# Reshaping a nanobody against a B12-binding domain

The target is a bacterial B12-binding domain-containing protein.

Target sequence: MQKKRILIGTLGVDQHEVGSRVVSRILRDAGMEVIYIGRFNTPKSIIKTTIEESVNVIGLSCYSWEYLSYVPELIDLLKKEGIDIPVVVGGGIFTKSDELKLKEIGVQAVFGPGTSSDRIVQGIEQVIQKVSNETI

Starting nanobody, numbered sequentially along its chain: EVQLQESGGGLVQAGGSLRLSCAASGSTISNYNVGWYRQAPGKQREVVAVINFYDIPIYVDSVKGRFTISRDNAKNTVYLQMNSLKPEDTAVYYCNVEDYYNPDDQEWGKGTLVTVSS

Predicted complex (target, then binder):
Amino acid sequence: MQKKRILIGTLGVDQHEVGSRVVSRILRDAGMEVIYIGRFNTPKSIIKTTIEESVNVIGLSCYSWEYLSYVPELIDLLKKEGIDIPVVVGGGIFTKSDELKLKEIGVQAVFGPGTSSDRIVQGIEQVIQKVSNETI
Amino acid sequence: EVQLQESGGGLVQAGGSLRLSCAASGSTISNYNVGWYRQAPGKQREVVAVINFYDIPIYVDSVKGRFTISRDNAKNTVYLQMNSLKPEDTAVYYCNVEDYYNPDDQEWGKGTLVTVSS
């Protein structure tokens, strides 16, 4: 059985928490374990919690332009540490171009505003399944 | 329950320095995100600096290079060193603690006034 332990948080000084709390509820209702850490996280602090809590997916709530610097830094640090944990991004007002840029730098899924609860759950499950197949 | 007491505010000329202190009692703050916020007249309260659960400092762009947040766990105290102060830094400064795993567990200080004259 695949573990479904999801870290949910925001990076930097972004104070928008309503969406991430809603997503945390959706994932918990679907039977996933959610480690909710809120805000004021850095790439280094995300990695420390990921290891300490044995996280399977890193979920970032992004409502500001800070994602352009912090998400690439997080992905680079994960590679340097040899940590094969997928990163997904949600919230904000992402354009199609933003979604493509995020996926190009290594984000495994992008959930725009208005994404249904079923699609969020299915997307997370697909990300977990894909990583498991690649690790075998 | 954590109780917070700010001190160190006052009147200073532009270019000057102040050091704010936030003394915590009732519980240790080592497992919290600890931050300084400010509210200028007629504006909403905004974050200035946070030293997070892992002791990593985070600053808003307007204060980077001028302000330094630090934590002294032995004194259960957080500091904000404010250098190169500008008139736009004039505000009431508030200390806040927020539990890392339970962000609804927050406490606020009563604030300390910083006035920067030109």

Every structure and outcome here is a computed prediction, and none comes from a binding experiment.

## The CDR3 tyrosines

Step 1. The binder's Tyr100 rests against target Ile37 and hydrogen-bonds to target Thr49. What happens when Y100N replaces the ring with a short amide?

Result: The swap is expected to reduce affinity sharply, so the starting design remains the current lead. The variant cannot be placed reliably on the target, leaving its contacts unknown. Asparagine can form hydrogen bonds, but it probably lacks the reach and nonpolar surface to serve both partners.

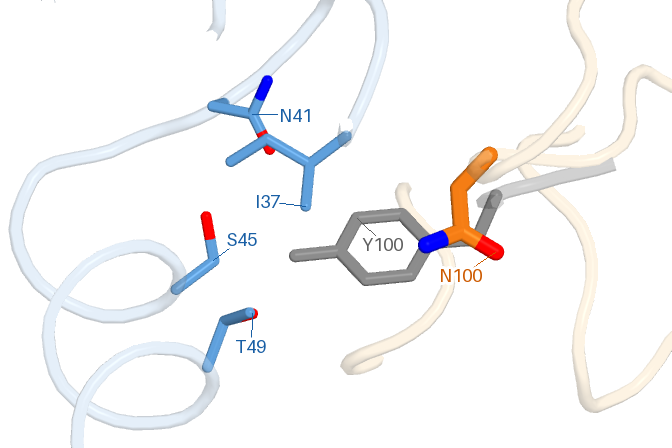
Y100N beside target Ile37 and Thr49, with the old side chain in gray, the new one in orange and target residues in blue. Each close-up shows one of several predicted models, with close polar atoms joined by dashes; some don't hold up in repeat predictions, and the text doesn't count them.

Step 2. Next door, binder Tyr101 lies against target Ile35, Ile37 and Glu53, and hydrogen-bonds to that glutamate. How does a positive charge fare here, with Y101K?

Result: It underperforms in silico, and no dependable binding geometry emerges. Lysine could in principle pair with the glutamate, but its flexible chain is likely a poorer cover for the isoleucines than a broad ring.

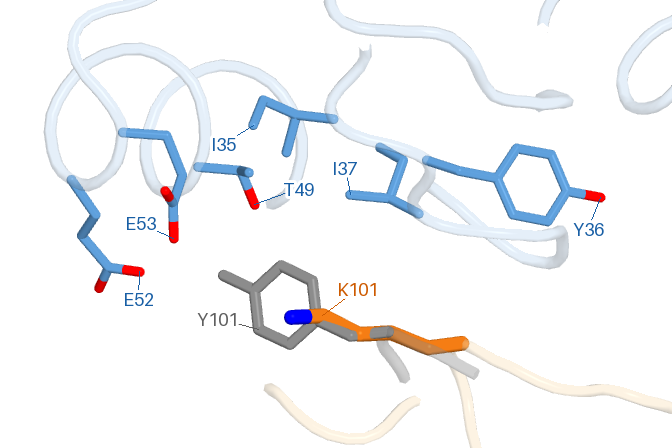
Y101K near target Ile35, Ile37 and Glu53.

Step 3. Binder Ile56, in CDR2, touches target Thr42 and Ser45. What if I56T/Y100F makes that side chain smaller and more polar, while removing the hydroxyl that links Tyr100 to target Thr49?

Result: The pair underperforms by a wide margin in silico, and its placement is uncertain. The missing hydrogen bond, weaker packing at position 56, or both could be responsible.

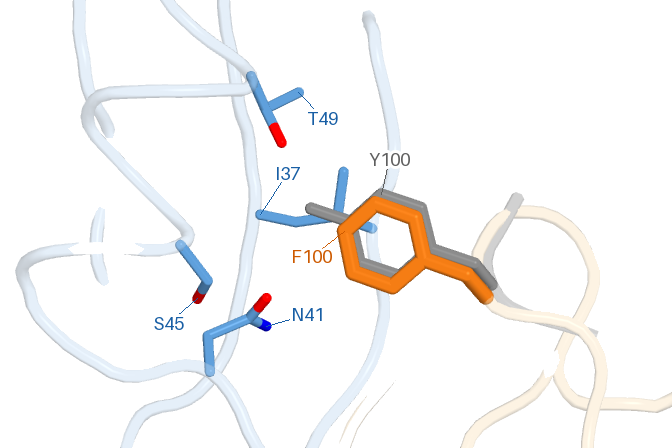
The Y100F swap with target Ile37 and Thr49.

## Around the target's Arg39 and Phe40

Step 4. Binder Val50 sits against target Phe40, and binder Asp104 forms a salt bridge with target Arg21. What does V50I/D104Q do, enlarging the first and neutralizing the second?

Result: This combination is expected to reduce affinity, and the model gives no trustworthy arrangement for it. Glutamine cannot keep the salt bridge, and isoleucine may crowd the phenylalanine, but the two effects cannot be separated.

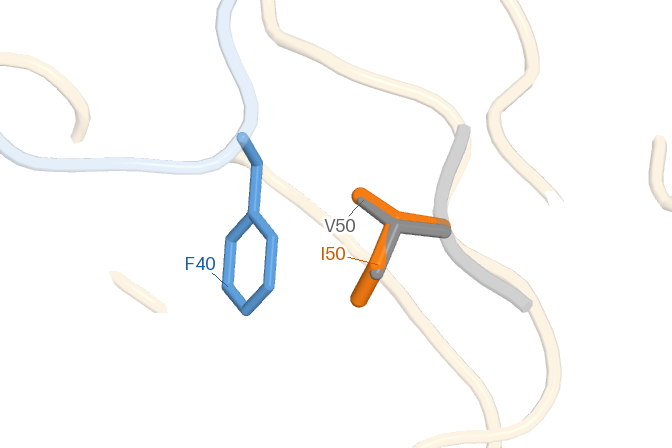
V50I next to target Phe40.

Step 5. In CDR2, Asn52 hydrogen-bonds to the backbone of target Phe40. How does the site respond when N52Y brings in an aromatic ring?

Result: Affinity is expected to fall steeply. The new contacts cannot be read with confidence. A bond to the backbone needs a partner at just the right distance, and tyrosine's hydroxyl probably lies too far out to replace the amide.

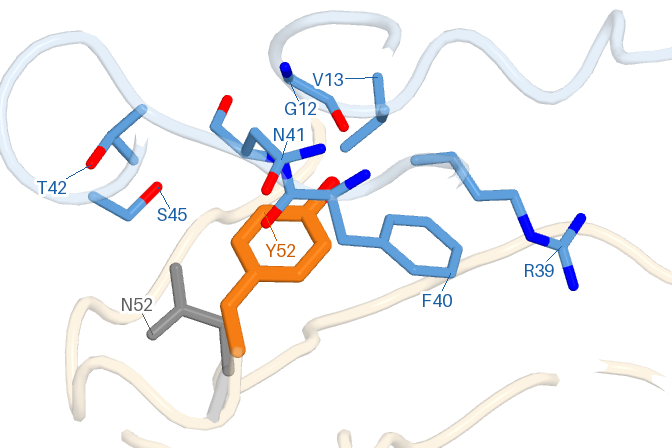
N52Y laid onto the earlier design's pose, near target Arg39, Phe40 and Asn41.

Step 6. Binder Phe53 makes no lasting contact with the target. What follows from F53L, which trades its ring for a branched chain?

Result: The variant underperforms heavily in silico and finds no well-defined position on the target. Direct contacts do not explain this. The ring may help shape CDR2, where both of its sequence neighbors bond to the target.

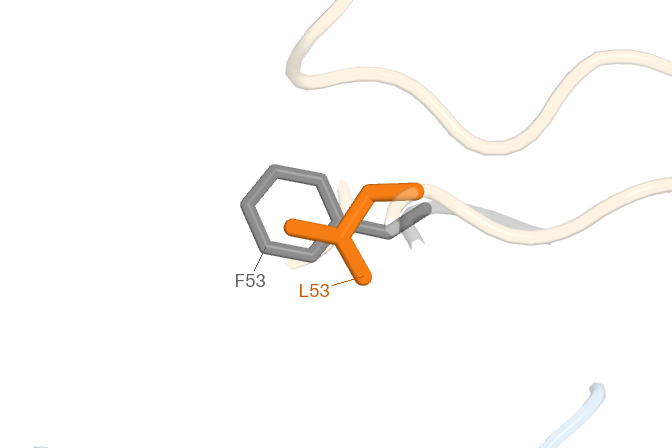
F53L, with no target residue close enough to be drawn.

Step 7. Binder Glu98, in CDR3, forms a salt bridge with target Arg39 but also lies near the like charge of target Glu17. Which way does the balance tip when E98K reverses its charge?

Result: The reversal is expected to reduce affinity greatly. With no reliable model of the complex, we can only infer that facing the arginine with a positive charge costs more than any attraction to Glu17 repays.

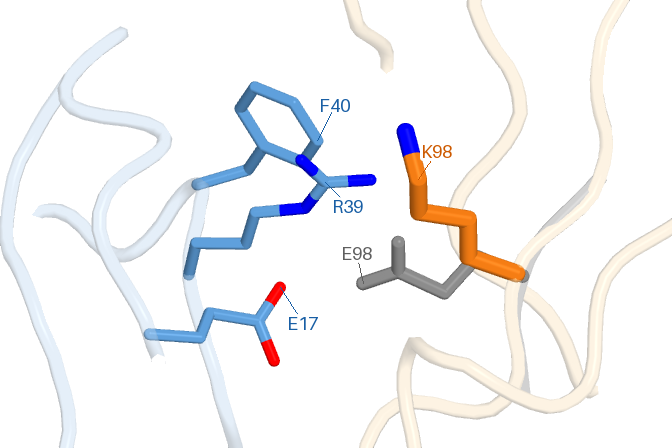
E98K laid onto the earlier design's pose, with target Glu17 and Arg39.

## Where CDR2 and CDR3 approach the target's helix

Step 8. Return to binder Tyr100, with its ring on target Ile37 and its bond to target Thr49. What does Y100Q achieve with an amide one carbon longer than asparagine's?

Result: It too underperforms badly in silico, with its binding geometry unresolved. Since neither amide substitutes for tyrosine, hydrogen-bonding ability alone seems insufficient, and the ring probably matters.

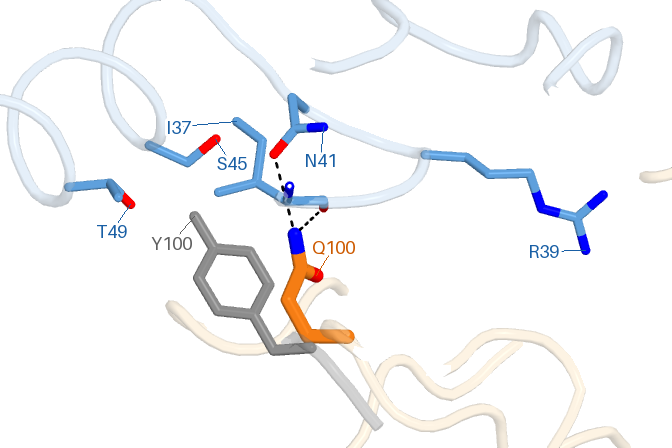
Y100Q among target Ile37, Arg39 and Thr49.

Step 9. Leucine is close to asparagine in shape but is nonpolar. How does N52L fare where the binder bonds to the backbone of target Phe40?

Result: A large reduction in affinity is expected, and the variant cannot be positioned with any certainty. Leucine's side chain cannot form hydrogen bonds. Together with N52Y, this suggests that the position needs both compactness and polarity.

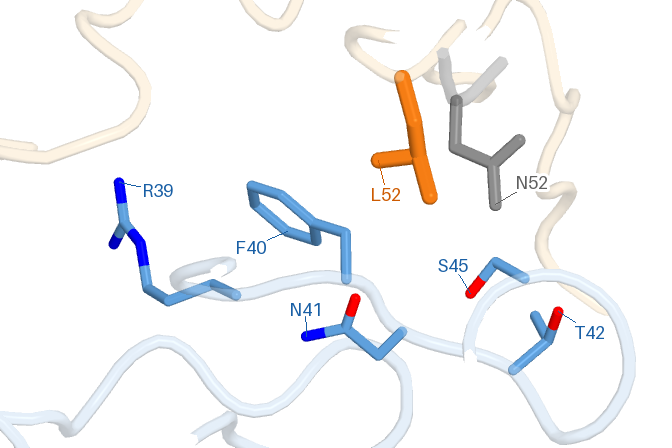
N52L near target Phe40, Asn41 and Thr42.

Step 10. Binder Ile56 leans on target Thr42 and Ser45. What is the effect of trimming a single carbon, with I56V?

Result: The trimmed design underperforms in silico, so the starting sequence is still the current lead. The new contacts are uncertain, but valine may fill this space less well. The same could apply to the similarly sized threonine in step 3.

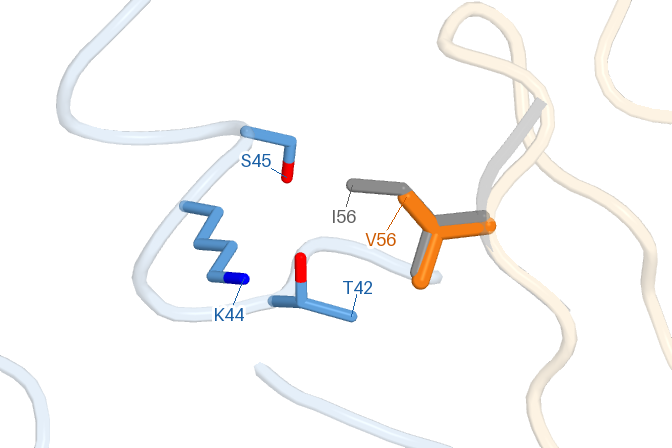
I56V beside target Thr42, Lys44 and Ser45.

## Along the CDR2 face

Step 11. Binder Ile58 contacts target Gly12, Phe40 and Thr42, while Asp99 in CDR3 has no consistent target partner. What comes of I58L/D99R, which moves a branch in one and reverses the charge of the other?

Result: The pair is expected to enhance affinity, and both swaps enter the current lead. Leu58 keeps the old contacts and also reaches target Val13, whereas Arg99 still has no regular partner. Elsewhere, the backbone of binder Val47 gains a hydrogen bond to target Gln15, and binder Tyr101 settles against target Thr49. Leucine may fit this largely nonpolar patch better, though an indirect contribution from arginine cannot be excluded.

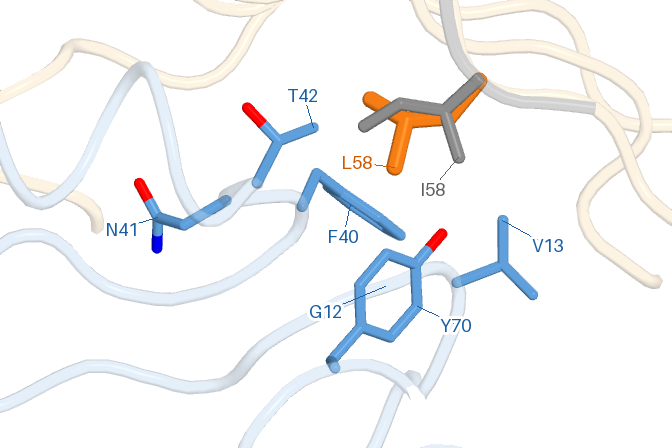
I58L with target Gly12, Val13, Phe40 and Thr42.

Step 12. Consider again binder Val50 on target Phe40, and the salt bridge from binder Asp104 to target Arg21. How does V50L/D104A compare with the current lead?

Result: It underperforms severely in silico, yields no credible arrangement and is dropped. As in step 4, extra bulk at position 50 comes with loss of the charge at 104, so either or both may be to blame.

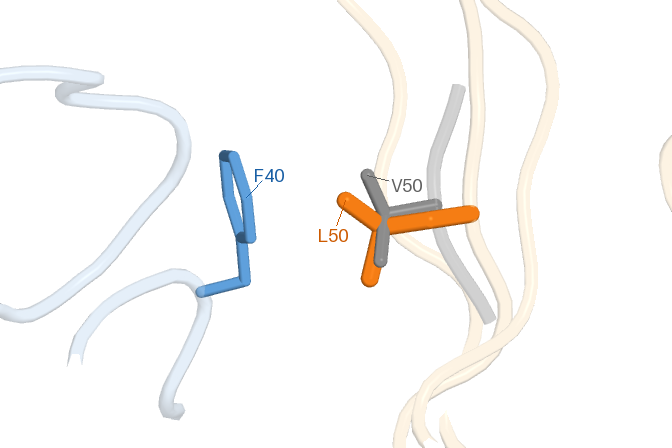
V50L next to target Phe40.

Step 13. Binder Phe53 has no persistent contact across the interface. What happens when F53Y adds a hydroxyl to its ring?

Result: The variant outperforms the current lead in silico and takes its place. Tyr53 makes no regular target contact either, and binder Tyr54 even loses a hydrogen bond to the backbone of target Thr49, so the contacts do not account for the gain. Set beside F53L, the outcome suggests that an aromatic ring here supports the loop indirectly.

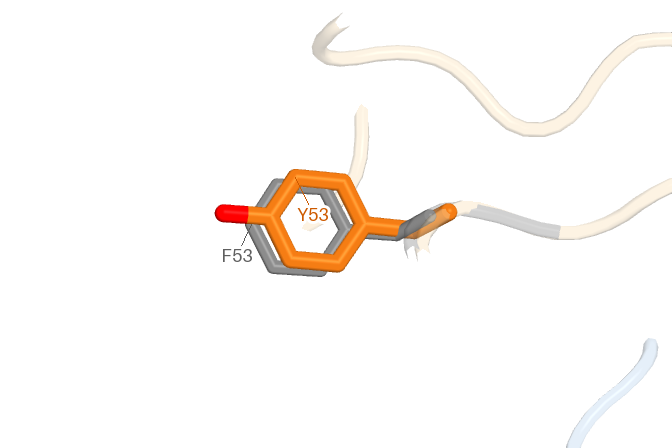
F53Y, with no target residue near enough to appear.

Step 14. Binder Tyr54 lies along target Ser45 and Lys48 and hydrogen-bonds to Thr49 and Glu52 of the same helix. Ser30, in CDR1, has no stable target contact. What do we get from S30D/Y54F?

Result: These swaps are expected to reduce affinity and are not kept. Phe54 still rests on the helix but makes none of the hydrogen bonds, and Asp30 finds no lasting partner. The missing hydroxyl is a likely cause, although this pair alone cannot establish that.

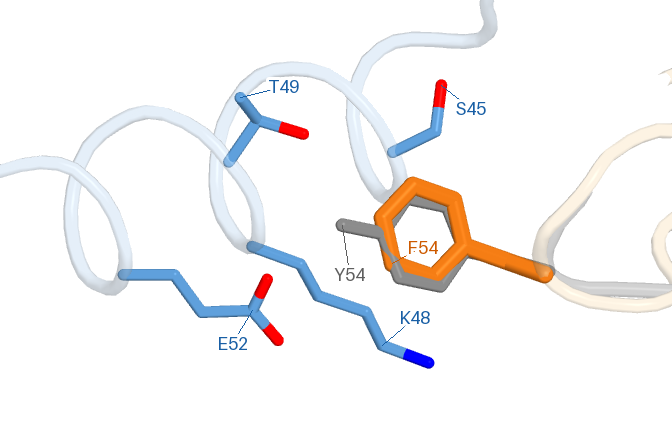
The Y54F swap against target Ser45, Lys48, Thr49 and Glu52.

Step 15. Binder Pro57 does not steadily touch the target, while Leu58 meets target Gly12, Val13, Phe40 and Thr42. What if P57T/L58I replaces the proline and restores the original isoleucine?

Result: In silico the variant underperforms, leaving the current lead unchanged. Ile58 loses target Val13 but keeps the other contacts, and Thr57 adds none that last. This fits a preference for leucine, but removing proline might also loosen the backbone.

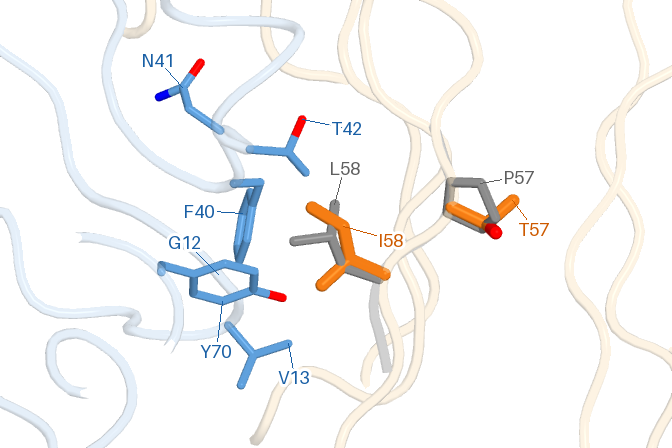
P57T/L58I near target Gly12, Val13, Phe40 and Thr42.

Step 16. Binder Tyr54 has its ring on target Ser45 and Lys48 and its bonds to target Thr49 and Glu52. What does Y54F do on its own?

Result: The single swap is expected to reduce affinity and is set aside. The ring contacts survive, the hydrogen bonds vanish, and binder Leu58 slips away from target Val13. Because only the hydroxyl is removed, we can more safely infer that it helps fasten CDR2 to this polar helix face.

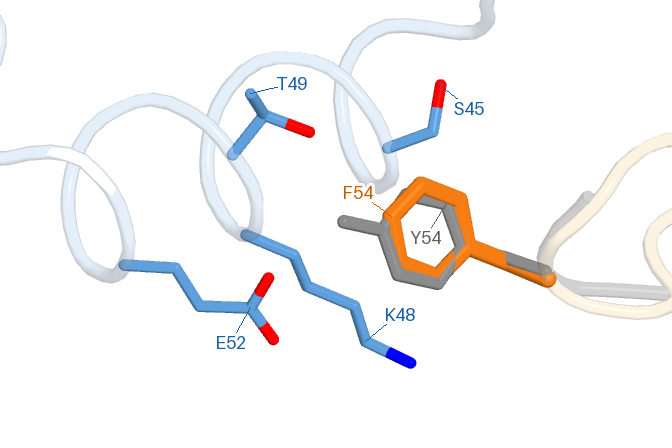
Y54F alone, with target Ser45, Lys48, Thr49 and Glu52.

## The binder's surface facing Phe40

Step 17. Binder Leu58 nestles among target Gly12, Val13, Phe40 and Thr42, and Asn102 in CDR3 only grazes target Tyr36. How does L58Q/N102S fare, with a polar group at the first site and a shorter chain at the second?

Result: It underperforms the current lead by a large margin in silico and is discarded. Gln58 keeps target Gly12 and Thr42 and bonds to the Phe40 backbone, but gives up the packing against Val13 and Phe40. Ser102 remains marginal. Binder Asn33 and Asn52 lose their bonds to the backbone of target Arg39 and Phe40, respectively.

There are gains too: binder Tyr54 regains its bond to the backbone of target Thr49 and presses against Glu52, and binder Pro103 meets target Ile37. They apparently do not compensate. Glutamine plausibly disturbs the fit around Phe40, though its effect is not isolated.

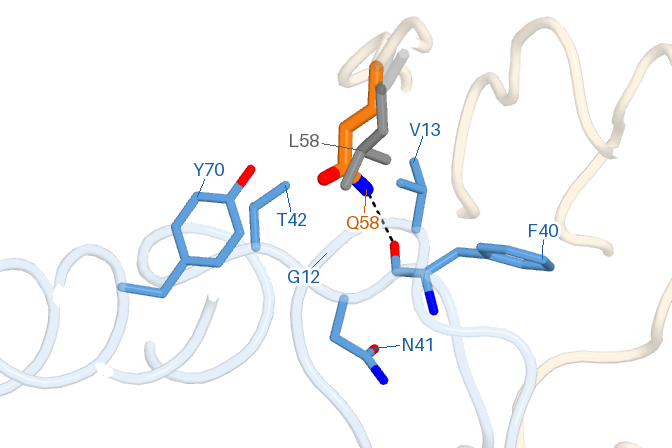
L58Q among target Gly12, Val13, Phe40 and Thr42.

Step 18. Binder Val50 abuts target Phe40. What happens when V50A cuts its side chain back to a methyl group?

Result: This swap is expected to enhance affinity and joins the current lead. Ala50 still touches Phe40, and binder Asn52 now packs against that residue too. Binder Asn33 gains a hydrogen bond to the backbone of target Ile37, and binder Asn96 gains one to target Arg39, while Leu58 loses touch with target Val13. The smaller side chain may let the target's loop settle closer to its polar partners.

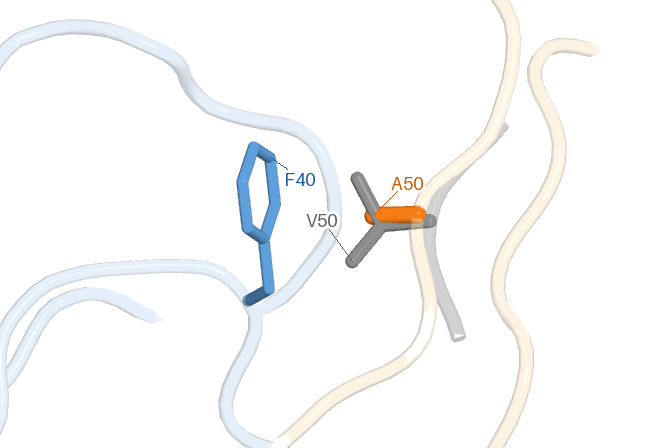
V50A next to target Phe40.

## The interface as a whole

The best design overall carries V50A/F53Y/I58L/D99R. It far outperforms the start in silico, and its interface is predicted with confidence.

Final sequence: EVQLQESGGGLVQAGGSLRLSCAASGSTISNYNVGWYRQAPGKQREVVAAINYYDIPLYVDSVKGRFTISRDNAKNTVYLQMNSLKPEDTAVYYCNVERYYNPDDQEWGKGTLVTVSS

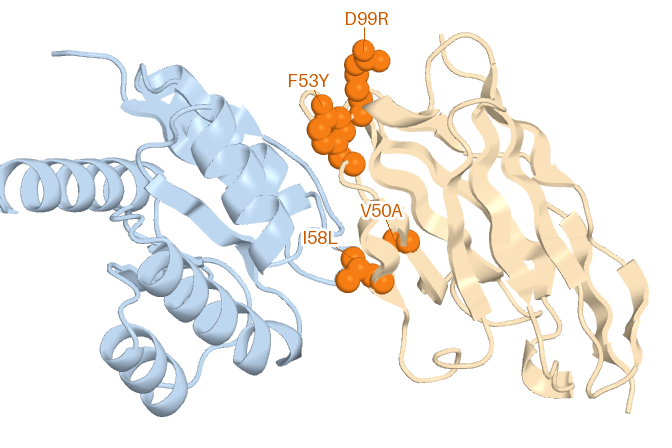
The whole final complex, with the target in pale blue, the binder in pale orange and the side chains that differ from the start as orange spheres.

The predictions favor a binder that fits closely around the target's loop from Ile37 to Thr42. Target Phe40 is surrounded by the binder's framework residues Tyr37 and Val47, a small Ala50, a nonpolar Leu58 and a compact Asn52 that bonds to its backbone. Target Arg39 calls for a negative charge at binder position 98, supported by hydrogen bonds from Asn33, Tyr37 and Asn96.

Along the target's helix and the neighboring isoleucines, the predictions favor tyrosines at binder positions 54, 100 and 101. Each combines a packing surface with hydrogen bonding, and together they engage target Thr49, Glu52 and Glu53. Tyrosine is also preferred at binder position 53, and isoleucine over valine at 56, although neither is among the final design's regular contacts. Keeping binder Asp104 opposite target Arg21 looks prudent, but its role, like that of binder Arg99, is never isolated.

The predictions argue against replacing the aromatic rings with amide or aliphatic side chains, removing the hydroxyl of Tyr54, putting a bulky or nonpolar residue at binder position 52, or placing a positive charge at 98 or 101. More tentatively, since the evidence comes from paired swaps, they also disfavor a polar side chain at 58 and extra bulk at 50.